User: The target is archaeal large ribosomal subunit protein uL23.

Target sequence: MSIETFAILKHPLTTEKNVKLMQNENKLVFVVDRRASKIEIKKAAEELFKIKITKINTCILPSGKKKAYLKLSAETPAIDVATQLGLL

Starting minibinder: SEAERRRNAKTVRELSVPFETVVAHAKELKRIAEKREMPPGDIIQQLQFLLHMLRKMLEKLNFDTKGARRLKRRIRKTMRKIRAIIAALQ

Modelled complex:
């Protein structure tokens, strides 16, 4: 696991909408380092959570923060990952 | 070996930066909790993520040096503080 992993993922977003994303689309949502590329975010999340990510979408919020939507492989339910990590 | 000692010292130095970020974030979450500026469930989720990060830092400090021992003690202390905040919010 690289040291950069600790700097890239800042914290999860836990709004009701994001919980629905876990259930309905198998996605986890994080605030990430604004300068991080999708490739860096993918590597960091896969190393940190021991999961496989199939797709990443990002956007820059009006606040200037970067939000990342992490689509997990079908074999890895996002709800299970969140529960295993104590996020729920 | 000298190369091993340099790698270990570098690891301690490089982990200290994100560790201080975790400490600052935990302190901010405690202030947010005291002011009731965020739902307790959301605060708990962010604190749980910080605990996960701290556990991973301990895993990377898999060697025994004076610097590593000092950093591990600080990490474990921070984890105890975070767990106490979580317990108070539940």
């Amino acid at each position: 696991m690289s040291i950069e992993t600790f700097a890239i993922l800042k914290h999860p977003l836990t709004t009701e909408k994001n919980v629905k994303l876990m259930q309905n689309e198998n996605k986890l949502v994080f605030v990430v380092d604004r300068r991080a590329s999708k490739i860096e975010i993918k590597k960091a999340a896969e190393e940190l959570f021991k999961i496989k990510i199939t797709k990443i979408n990002t956007c820059i919020l009006p606040s200037g923060k970067k939000k990342a939507y992490l689509k997990l492989s079908a074999e890895t339910p996002a709800i299970d990952v969140a529960t295993q990590l104590g996020l729920l | 070996s000298e190369a091993e000692r340099r790698r270990n010292a570098k690891t301690v130095r490089e982990l200290s930066v994100p560790f201080e970020t975790v400490v600052a974030h935990a302190k901010e979450l405690k202030r947010i909790a005291e002011k009731r500026e965020m739902p307790p469930g959301d605060i708990i989720q962010q604190l749980q993520f910080l605990l996960h990060m701290l556990r991973k830092m301990l895993e990377k400090l898999n060697f025994d040096t004076k610097g590593a021992r000092r950093l591990k003690r600080r990490i474990r202390k921070t984890m105890r503080k975070i767990r106490a905040i979580i317990a108070a919010l539940q």

All structures and binding changes here are computed predictions, not measurements. What does Q45→Y with Q46→F do in the binder's second helix?

Expert: The pair is predicted to weaken binding, so the start remains the template. Binder Q45 hydrogen-bonds to target T14 and the L87 backbone, while binder Q46 rests against target H11. The variant cannot be placed reliably; bulky rings may fit poorly here.

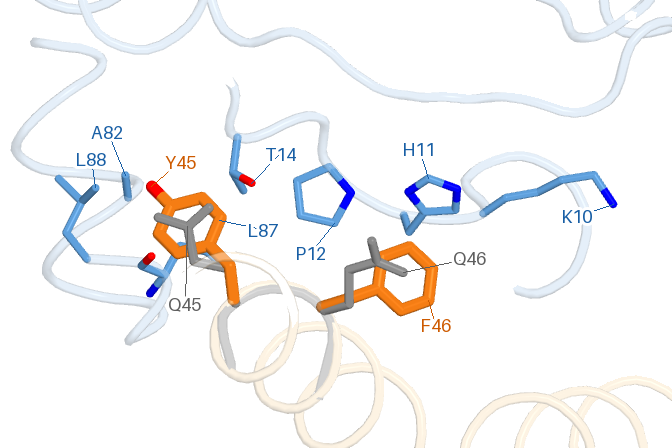
Q45→Y and Q46→F overlaid on the template pose near target H11, T14 and L87, with old side chains gray, new ones orange and target residues blue. Throughout, dashed lines are the polar contacts of just the one model drawn; the text goes by what most predictions agree on, which may be fewer bonds.

User: What about D42→E in the same helix?

Expert: Predicted binding is greatly improved, and this design becomes the template. Binder D42 hydrogen-bonds to target T14, whereas the longer glutamate keeps the charge but has no lasting partner. The contacts don't explain the gain.

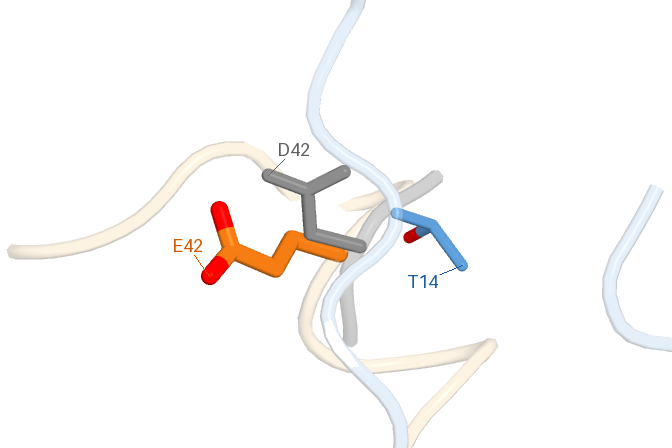
D42→E beside target T14.

User: And H25→N in the first helix, with H52→Q in the second?

Expert: This is expected to be a much weaker binder. In the template, H25 meets target H11, and binder H52 lies against target L48 and L85. No dependable pose emerges, but the amides may cover these surfaces less well than rings do.

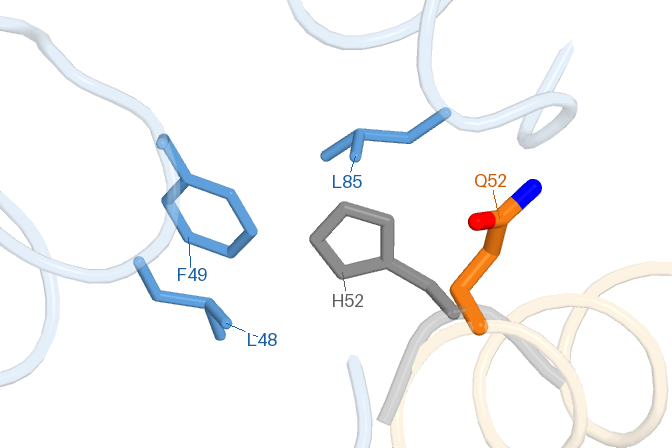
H52→Q near target L48, F49 and L85.

User: How does Q46→L with L50→E fare?

Expert: It is predicted to be very harmful. Binder Q46 touches target H11, while binder L50, a turn further along, has no stable target contact. A charge there might disturb the binder's own packing, though the new pose is uncertain and either substitution could be responsible.

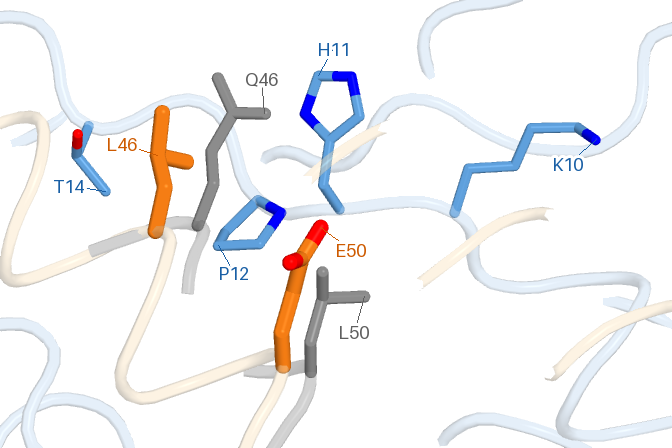
Q46→L and L50→E with target K10, H11, P12 and T14.

User: What happens with Q45→F and F49→L?

Expert: Predicted binding is sharply reduced. Binder F49, midway along the second helix, nestles among target L9, K10, H11, P12, F30, L48 and F49. Leucine may underfill this largely hydrophobic pocket, and a ring at binder position 45 may crowd its edge, but there is no trustworthy pose to check.

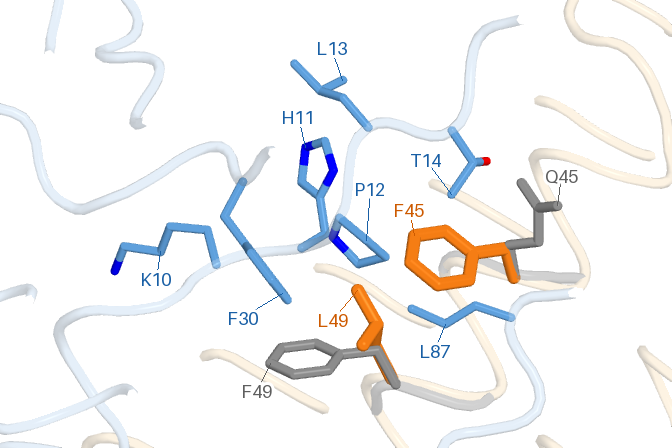
Q45→F and F49→L overlaid on the template pose near target P12, T14, F30 and L87.

User: And M53→T alone?

Expert: That design is predicted to bind more weakly. From the second helix, binder M53 reaches target F6 and L48; threonine reaches only F6. The shorter, more polar side chain probably covers this greasy patch less well.

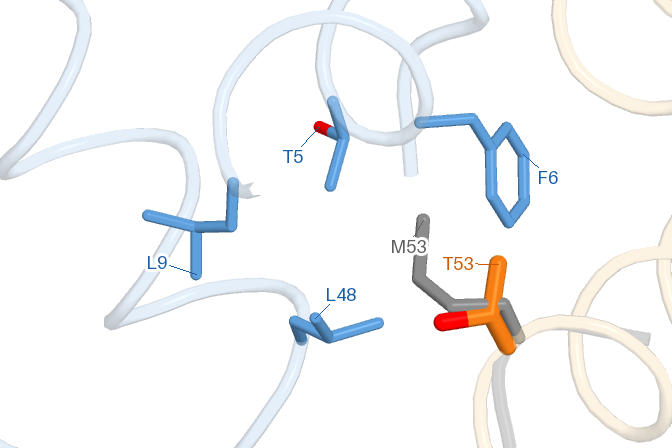
M53→T near target F6 and L48.

User: What about Q90→N, at the binder's C-terminus?

Expert: Predicted binding is essentially unchanged, and the template keeps Q90. Neither amide engages the target steadily from this tail position.

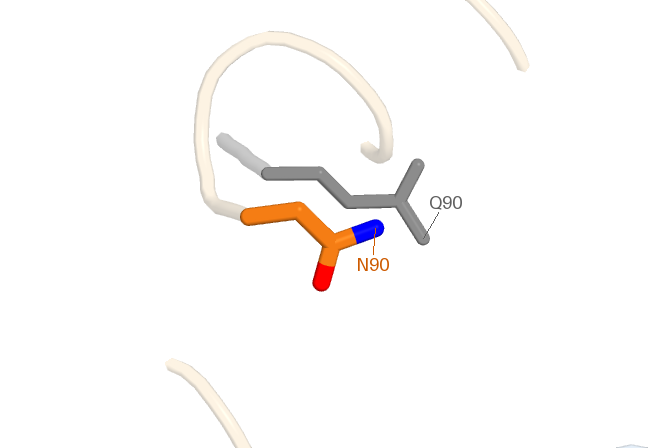
Q90→N, with no target residue close enough to draw.

User: What do E14→M and H25→N do together in the first helix?

Expert: They are predicted to weaken binding greatly. Methionine touches target I3 as glutamate does, but binder N25 loses the histidine's contact with target H11, and binder K60 comes away from target I3. Both designs containing H25→N fare badly, hinting that the ring matters, although neither isolates it.

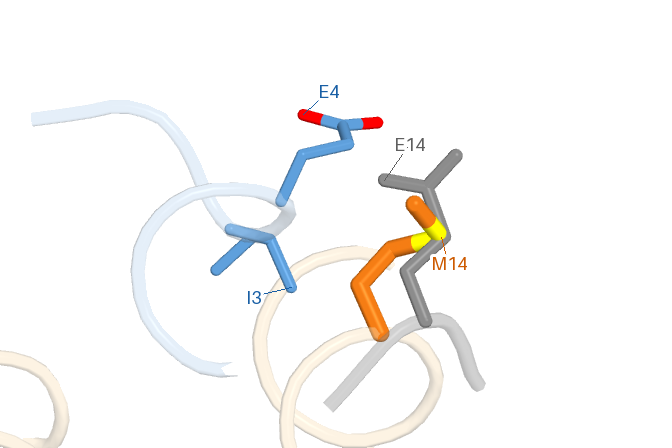
E14→M beside target I3 and E4.

User: How about F49→Y with K56→R in the second helix?

Expert: This pair is predicted to be harmful. Tyrosine keeps the pocket contacts and adds a hydrogen bond to the target L9 backbone. Arginine retains lysine's contacts with target F6 and L48, loses M1, and bonds to the E47 and L48 backbones, but sits near the target's positive K50. Charge repulsion or the cost of burying a hydroxyl may outweigh the new bonds.

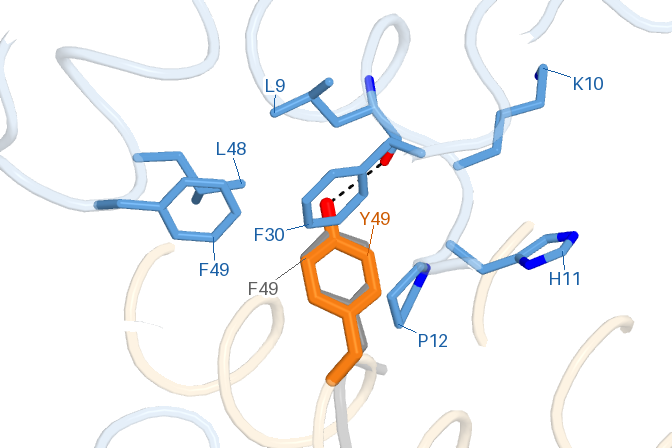
F49→Y among target L9, P12, F30 and L48.

User: And H25→Y with F49→L?

Expert: Predicted binding is reduced. Binder Y25 keeps the contact with target H11 and adds hydrogen bonds to T14 and the P12 backbone. Leucine gives up much of the pocket, touching only target P12, F49 and L85. The binder shifts, bringing its T11, T21 and M38 against target I3, K10 and T14 respectively, while its Q45 loses its hydrogen bonds. The added contacts apparently fail to compensate.

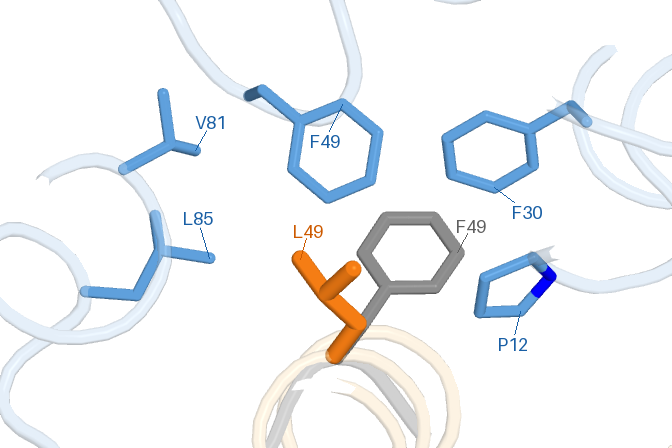
F49→L near target P12, F49 and L85, with the old binder overlaid on the new pose.

User: What if F49→Y is paired with M53→F?

Expert: The design is predicted to bind far more weakly. Binder F49 and M53 sit a turn apart and both touch target L48, so enlarging both could overcrowd that spot. With no reliable pose, this is tentative.

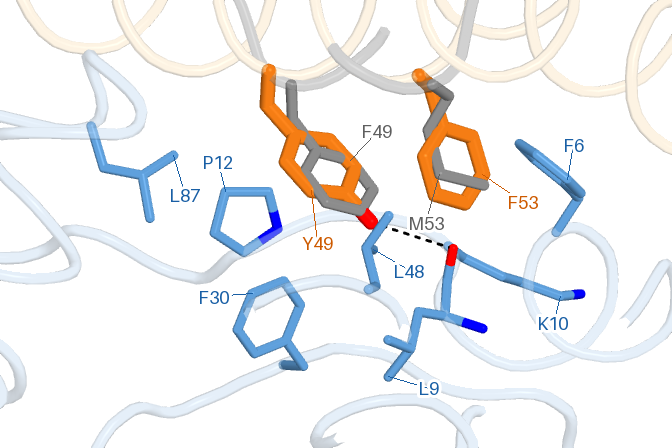
F49→Y and M53→F near target F6, F30 and L48.

User: What about L15→G with L50→K?

Expert: A much weaker binder is expected. Binder L15, in the first helix, covers target I3 and F6; glycine removes that side chain and tends to loosen helices. Lysine again puts a charge at binder position 50. Either could hurt, and the variant's placement is unresolved.

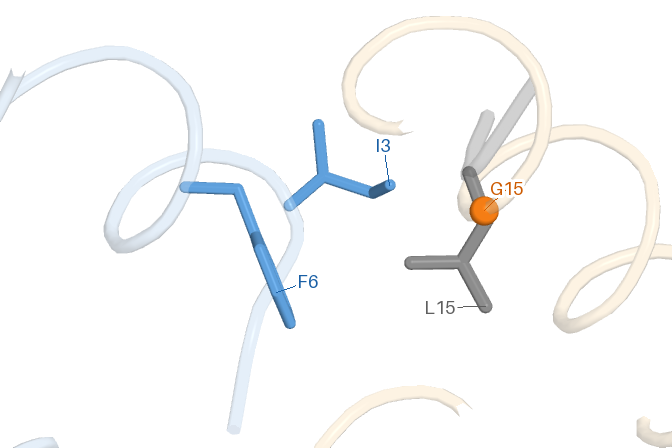
L15→G beside target I3 and F6.

User: And I32→K in the first helix, with M57→F in the second?

Expert: Together they are predicted to be very harmful. Neither residue at binder position 32 holds onto the target, and phenylalanine meets target F6 as methionine does. The contacts leave the loss unexplained.

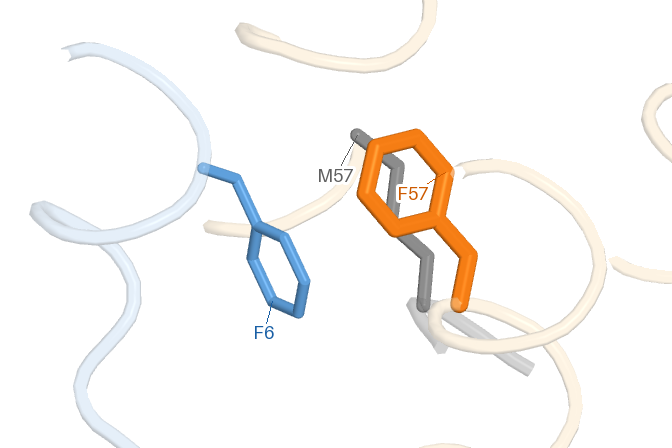
M57→F beside target F6.

User: What do M53→L and K60→V do in the second helix?

Expert: They are predicted to strengthen binding greatly, and both join E42 in the template. Leucine keeps methionine's contact with target L48 but leaves F6. Valine takes up target F6, replacing lysine's contact with I3 and hydrogen bond to the M1 backbone. Binder F49 and H52 stop packing against target L48. Compact hydrophobic side chains may suit this nonpolar patch, though neither substitution can be credited alone.

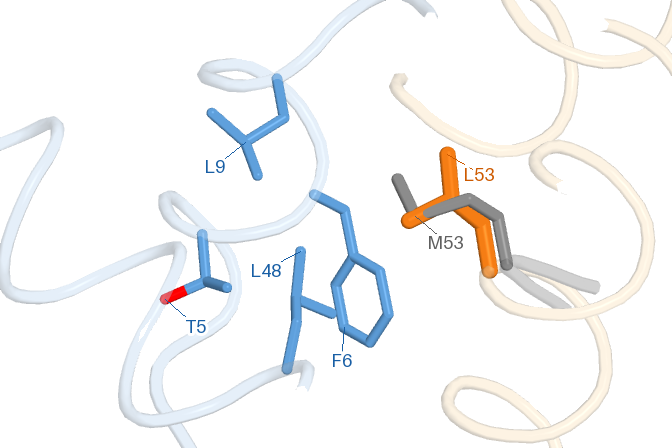
M53→L near target F6 and L48.

User: How does H52→Y compare?

Expert: It is predicted to be harmless but no real help, so the template keeps H52. Both rings hydrogen-bond to the target L48 backbone and touch target F49 and L85. Tyrosine adds packing with target L48 and Q84, plus a hydrogen bond to Q84. Binder F49 gains target L48 and L85, while binder K56 loses target M1. Extra contacts need not mean tighter predicted binding.

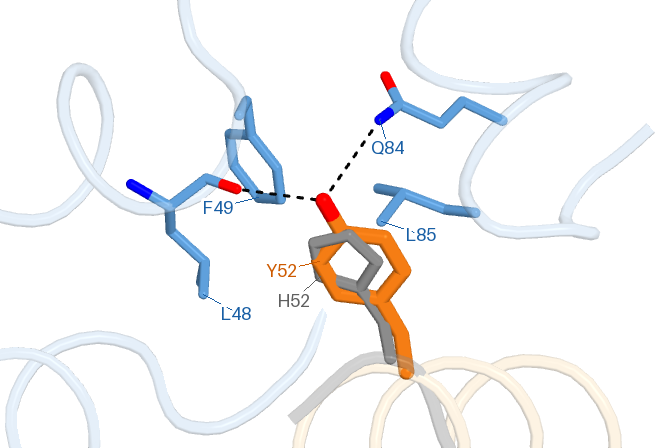
H52→Y with target L48, F49, Q84 and L85.

User: And Q45→G with Q48→N, also in the second helix?

Expert: This design is predicted to bind more tightly and becomes the template. Glycine gives up the hydrogen bonds to target T14 and L87, only grazing P12, G86 and L87. Binder N48 keeps glutamine's contact with target G86 and adds a hydrogen bond to its backbone, while binder K56 loses target L48. Smaller side chains may accommodate this target loop better, which would fit the poor results with rings at position 45.

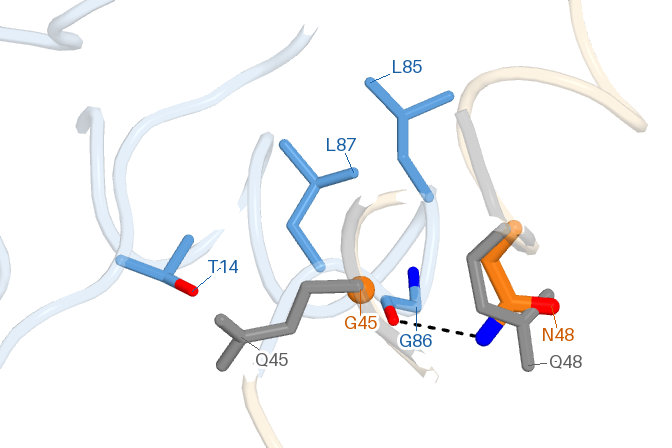
Q45→G and Q48→N near target T14, G86 and L87.

User: Which design is best overall, and what does this target want?

Expert: The best carries D42→E, Q45→G, Q48→N, M53→L and K60→V, and is predicted to bind far more tightly than the start.

Its sequence: SEAERRRNAKTVRELSVPFETVVAHAKELKRIAEKREMPPGEIIGQLNFLLHLLRKMLEVLNFDTKGARRLKRRIRKTMRKIRAIIAALQ

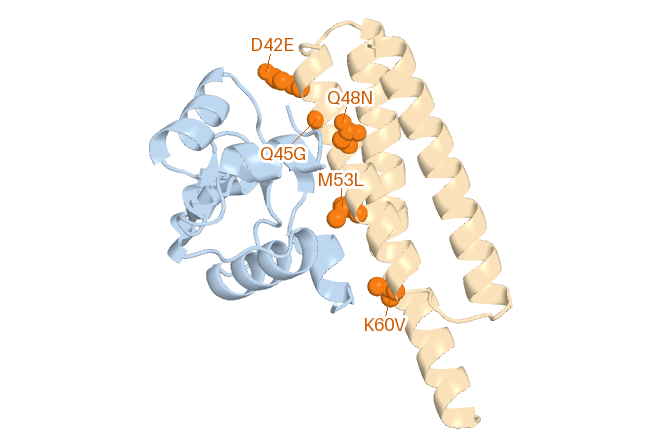
The final complex, with the target pale blue, the binder pale orange and side chains that differ from the start as orange spheres.

The predictions favor a hydrophobic center: binder F49 in the pocket around target P12 and F30, binder L53 on target L48, and binder L15, P18, M57 and V60 around target F6. Beside it, they favor histidine at binder position 25, against target H11, and accept histidine or tyrosine at 52. At the edge they favor binder E42, which touches target T15 in the final complex, and glycine at 45 paired with an asparagine at 48 that bonds to the target backbone.

They disfavor threonine at binder position 53. On evidence from paired substitutions only, they also disfavor leucine or tyrosine at 49, rings at 45, 53 or 57, hydrophobic replacements at 46, amides at 25 or 52, glycine at 15, and charges at 32 or 50.